# Reading a minibinder's interface with a bacterial HIT domain protein

The target is a bacterial HIT domain-containing protein: MTESTNTKKFDLNNPCIFCHPKKEEILGENEYAQIVADNSPVSNGHCLIIPRRHIKTLFEATKEENQAFFELIQEARTIIQKQGYKPDGYNIGSNNDLAAGQSVFHLHIHVIPRYIGDIEQPKGGIRHVIPEKASYDTKDR

The starting design is a 65-residue minibinder: MKKITEKEASARWAEDGDIYGANSETKIFYKQEGDVYVELTEEEKQEQLKKSPIFKRTYEILMAQ

The site on the target is mostly loops. The binder's first strand pairs backbone to backbone with the target's S103 and F105, while I19, on the binder's second strand, rests against that same F105. The binder's second helix covers the target's P15, I17, H20, K22 and V104.

All structures and outcomes here come from computation, and none has been measured. Each candidate makes its replacements in the best design so far and is compared with it.

## The first strand and its surroundings

Q: Would you expect A22K/I54L to give a stronger or weaker binder?

A: Much weaker, by prediction. The binder's A22 only grazes the target's P15, and its I54 rests on the target's V104. The candidate has no reliable docked position, so its contacts cannot be read. A long, charged lysine may not fit where alanine sits, but the leucine could also be responsible.

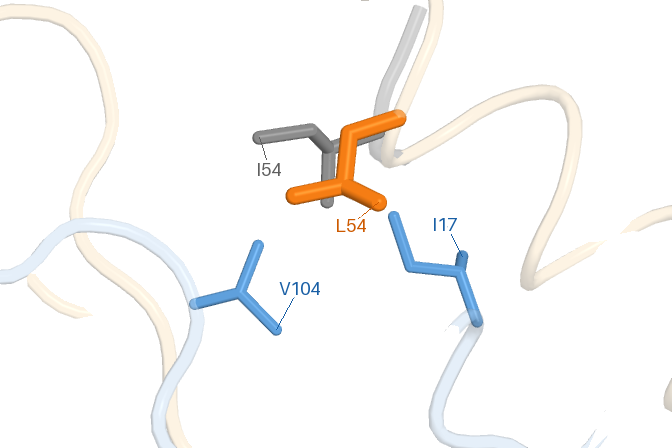
I54L near the target's I17 and V104, with the candidate laid onto the earlier pose, the old side chain gray, the new one orange and target residues blue. Here and below, any dashes link polar atoms that lie close in one sampled model; some don't hold up in repeat predictions, and the text doesn't count them.

Q: Would you classify R12G/A14F as affinity-enhancing, affinity-reducing or neutral?

A: About neutral in the model, so it is not kept. On the binder, G12 retains the backbone hydrogen bond to the target's F105, but gives up arginine's packing there and its positive charge near the target's K56. The larger F14 touches the target's L98 as well as F105. Gains and losses may cancel.

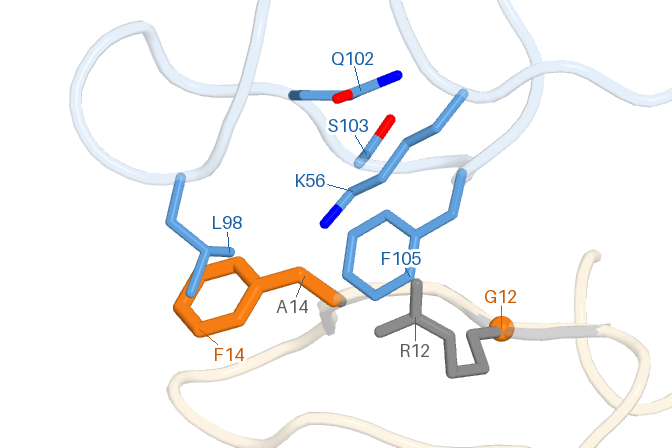
R12G and A14F with the target's K56, L98, S103 and F105.

Q: With A14G/T58S, would the binder lose its grip?

A: Yes, its predicted grip loosens greatly. The binder's G14 still pairs with the target's S103 but no longer packs against F105, and glycine's flexibility may unsettle the strand. In the second helix, S58 keeps contact with the target's P15 and adds a hydrogen bond to its backbone, which does not rescue the pair.

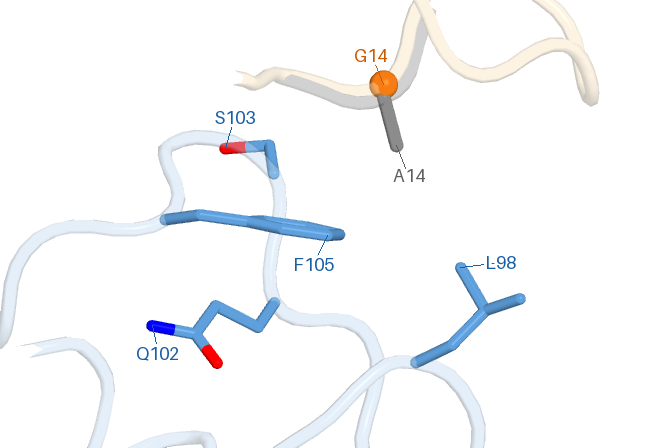
A14G beside the target's L98, S103 and F105.

Q: Does S10N/A14F make a stronger or weaker binder?

A: Stronger, as predicted, and it becomes the best design so far. The binder's N10 makes the same backbone hydrogen bonds as serine, to the target's N14 and H54. Its F14 again spans the target's L98 and F105, this time with the binder's R12 in place. An aromatic ring plausibly suits that hydrophobic patch, though the two replacements are not separated.

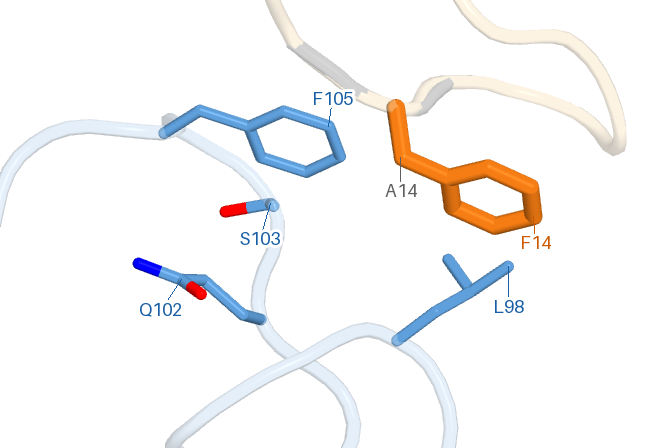
A14F beside the target's L98, S103 and F105.

Q: Is R12V/W13L/F14L affinity-enhancing, affinity-reducing or neutral?

A: Strongly affinity-reducing in the calculation. The binder's V12 stops packing against the target's F105, and its L14 touches the target's S103 and F105 but misses L98. Binder position 13 skims the target either way. The binder's N10 also loses its hydrogen bonds, and its A11 leaves the target's C16, suggesting that the strand sits less well.

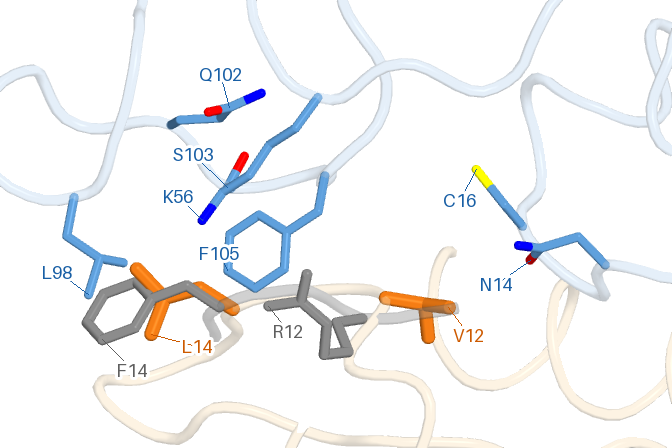
R12V and F14L with the target's N14, C16, K56, L98 and F105.

Q: Would F14W/I54E cost the binder its grip?

A: Yes, the modelled grip is far looser. The binder's W14 contacts the target's L98 and S103 but not F105, so a bigger ring need not cover the patch better. Its E54, like the isoleucine in this design, only brushes the target's I17 and V104, but places a charge beside these nonpolar residues. Either change could hurt.

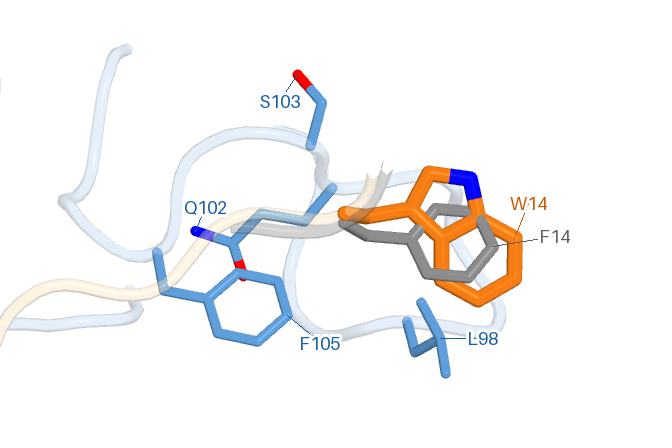
F14W beside the target's L98, S103 and F105.

## The second helix and the periphery

Q: Would you call E15D/S24A a stronger or weaker binder?

A: Stronger, according to the prediction, and both replacements are carried forward. Binder position 15, on the first strand, has no lasting target contact before or after. Position 24, in a binder loop, just grazes the target's N13 and P15 as serine or alanine. The contacts do not explain the gain.

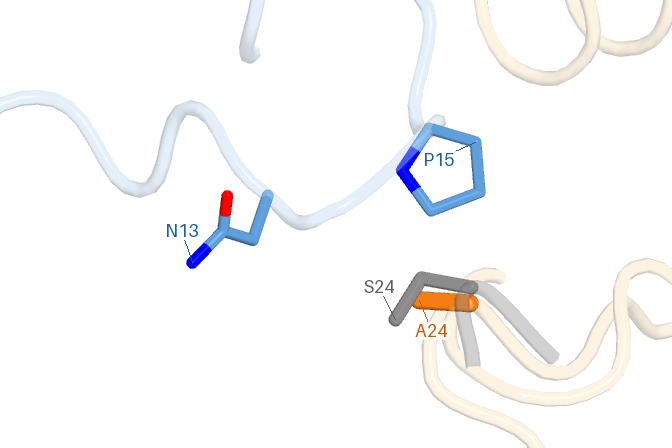
S24A near the target's N13 and P15.

Q: How would you classify the effect of R57E/I61V on affinity?

A: A large predicted reduction. The binder's R57 lies along the target's I17 and K22 and hydrogen-bonds to the backbone of H20. Glutamate keeps only the I17 contact, although its charge might seem a better match for lysine. The binder's shorter V61 retains the target's P15 and H20 but loses I17. Reach may matter more than charge here.

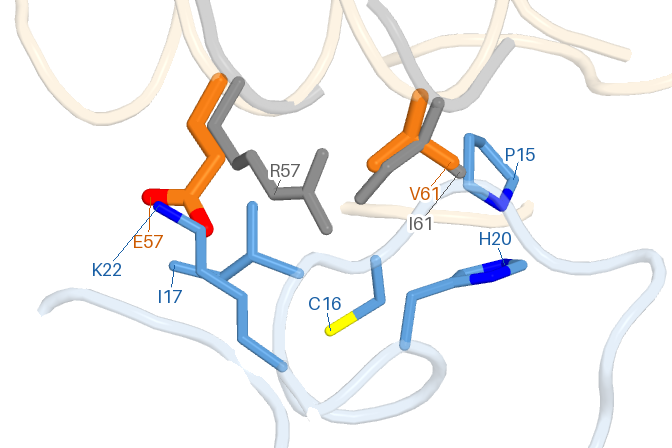
R57E and I61V with the target's P15, I17, H20 and K22.

Q: Would the binder's grip slip with N10H/L62I?

A: Yes, it is predicted to loosen. The binder's H10 keeps the backbone hydrogen bond to the target's N14 but loses the one to H54, perhaps because the ring shifts the strand. Its I62 sits on the target's P15 as leucine does. New packing of the binder's A24 and I54, on the target's P15 and I17 respectively, does not compensate.

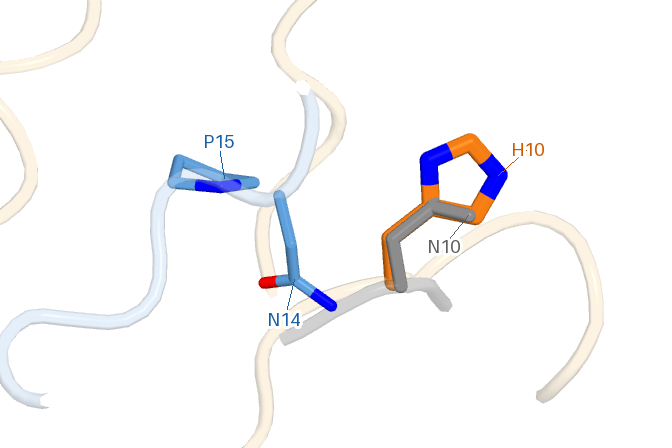
N10H near the target's N14 and P15.

Q: Is the binder stronger or weaker with I54S/R57K?

A: Far weaker in the model. The binder's small, polar S54 gives up isoleucine's light touch on the target's I17 and V104. Its K57 keeps the positive charge and the I17 contact, yet loses the target's K22 and the hydrogen bond to H20. Arginine's length and hydrogen-bonding tip probably offer something that charge alone does not.

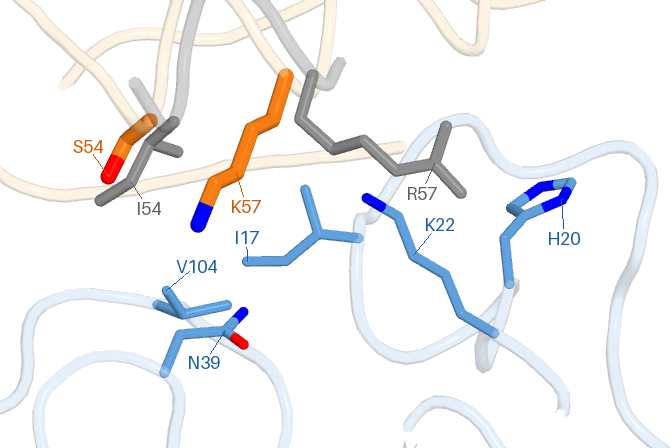
I54S and R57K with the target's I17, H20, K22 and V104.

Q: Does M1Q/N23S/K45V enhance affinity, reduce it or leave it alone?

A: It enhances predicted affinity and becomes the best design so far. These binder positions lie at the N-terminus, on the second strand and in the first helix. None holds a steady contact with the target before or after, so any benefit is presumably indirect, perhaps through the binder's own fold.

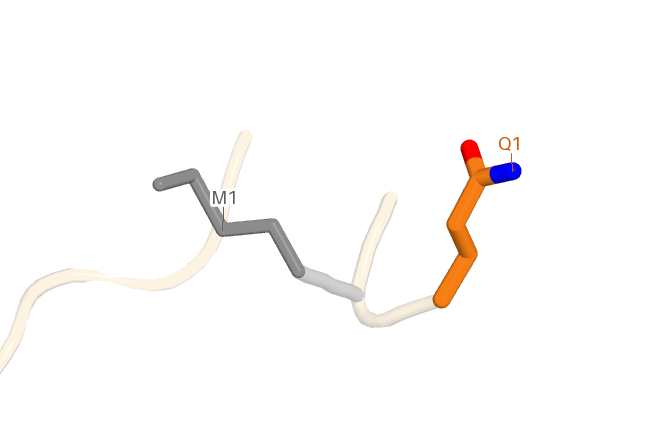
M1Q, with the old binder laid onto the new pose and no target residue close enough to draw.

## The second strand and the helix face

Q: If I19L/A22E is made, does the binder lose grip?

A: Yes, the computed grip loosens sharply. The binder's L19 still meets the target's F105, but the binder's F14 loses its contact with that ring. The binder's E22 now presses on the target's P15, which alanine hardly reaches. Leucine may disturb the shared packing, or glutamate may crowd a nonpolar spot.

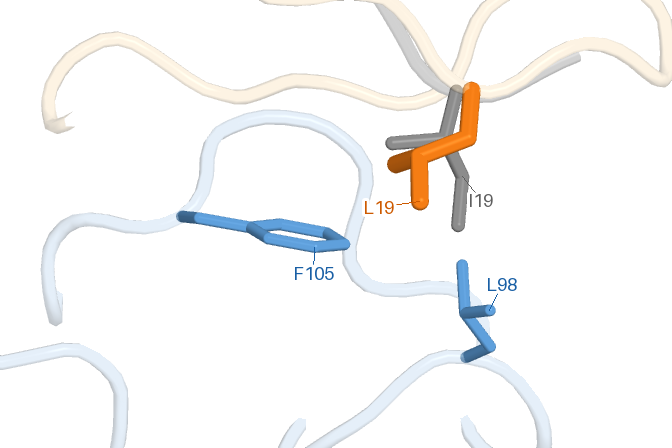
I19L beside the target's L98 and F105.

Q: Would R12S/I19V bind more strongly or more weakly?

A: Much more weakly, by prediction. The binder's S12 keeps both backbone pairing and packing with the target's F105, and removes the like charge near K56. Its V19 touches the target's L98 as well as F105. The binder's I54 does slip off the target's V104, but the contacts hardly account for so large a drop.

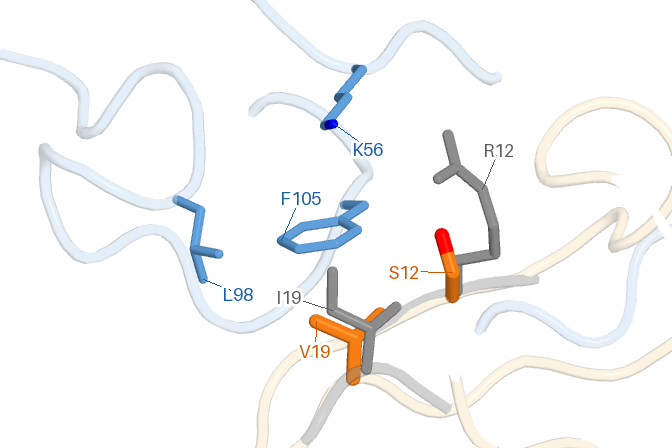
R12S and I19V with the target's K56, L98 and F105.

Q: Would you class A24V/I61L as affinity-enhancing, affinity-reducing or neutral?

A: Roughly neutral in the calculation, and it is not kept. The binder's V24 stays at the rim, skimming the target's N13, N14 and P15. Its L61 covers the target's P15, I17 and H20 as isoleucine does, suggesting that a similar-sized hydrophobic residue serves. The binder's I54 leaves the target's V104 here too, so that loss alone need not be costly.

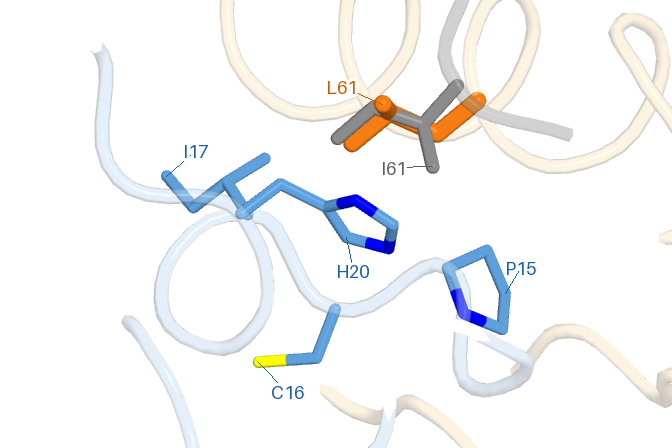
I61L against the target's P15, C16, I17 and H20.

Q: Does I19E/I61L/L62Y loosen the binder's grip?

A: Yes, greatly, in the prediction, which finds no dependable bound arrangement. Since I61L is tolerated in the previous candidate, the other replacements are likelier causes. The binder's E19 puts a charge where isoleucine packs against the target's F105, and its Y62 puts a bulky ring where leucine meets the target's P15.

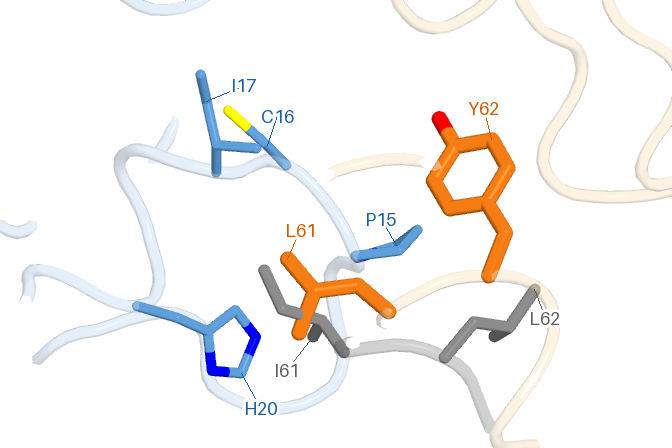
I61L and L62Y with the target's P15, C16, I17 and H20.

Q: With A22F/R57H, is the binder stronger or weaker?

A: It is predicted to be much weaker, and its placement is too uncertain to read contacts. The binder's F22 may be too large for alanine's spot beside the target's P15. Its H57 may be too short to reproduce arginine's contacts with the target's H20 and K22.

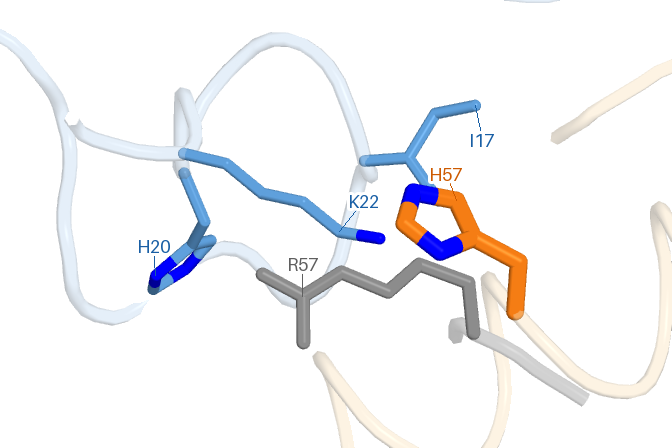
R57H near the target's I17, H20 and K22, with the candidate laid onto the earlier pose.

Q: Is I19V/L62M affinity-enhancing, affinity-reducing or neutral?

A: Approximately neutral in the model, and it is not kept. The binder's V19 touches the target's L98 and F105, and its M62 keeps leucine's contact with P15, though its Q65 loses a hydrogen bond to the backbone of the target's N13. Valine's acceptance here points toward R12S as the trouble in R12S/I19V, without proving it.

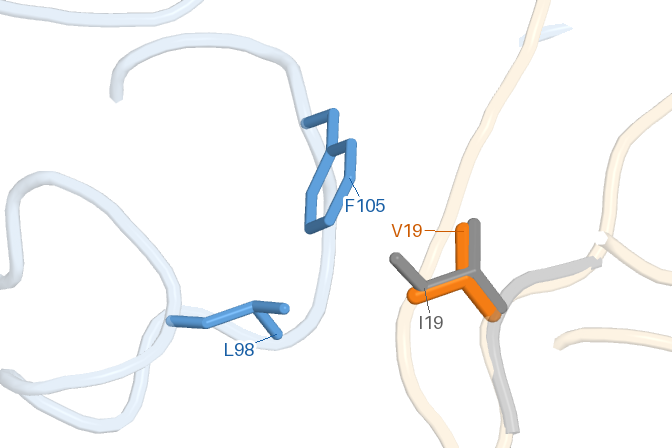
I19V beside the target's L98 and F105.

## The whole interface

The best design overall carries M1Q/S10N/A14F/E15D/N23S/S24A/K45V: QKKITEKEANARWFDDGDIYGASAETKIFYKQEGDVYVELTEEEVQEQLKKSPIFKRTYEILMAQ

Its predicted binding is far better than the starting design's, and its interface is modelled with confidence.

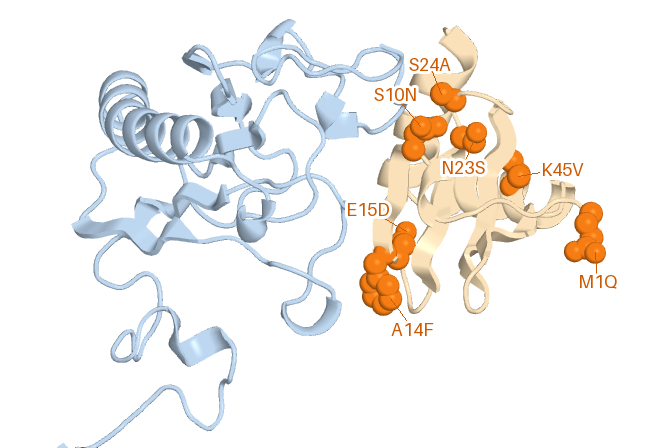
The final complex, with the target pale blue, the binder pale orange and side chains that differ from the start as orange spheres.

The predictions favor a binder strand that pairs with the target's S103 and F105 and keeps backbone hydrogen bonds from position 10, here asparagine, to the target's N14 and H54. They favor phenylalanine at binder position 14, spanning the target's L98 and F105, supported by isoleucine or valine at 19. Arginine remains at binder position 12 despite the nearby target K56, and no candidate that removes it improves.

On the binder's second helix, they favor isoleucine at 54 and arginine at 57, which reaches the backbone of the target's H20. Over the target's P15, they favor keeping threonine at binder position 58, with isoleucine or leucine at 61 and leucine or methionine at 62.

They disfavor candidates with a large residue at binder position 22, a negative charge at 19 or 54, a shorter side chain at 57, or glycine, leucine or tryptophan at 14. Because replacements always come in groups, these preferences are inferences about the individual positions.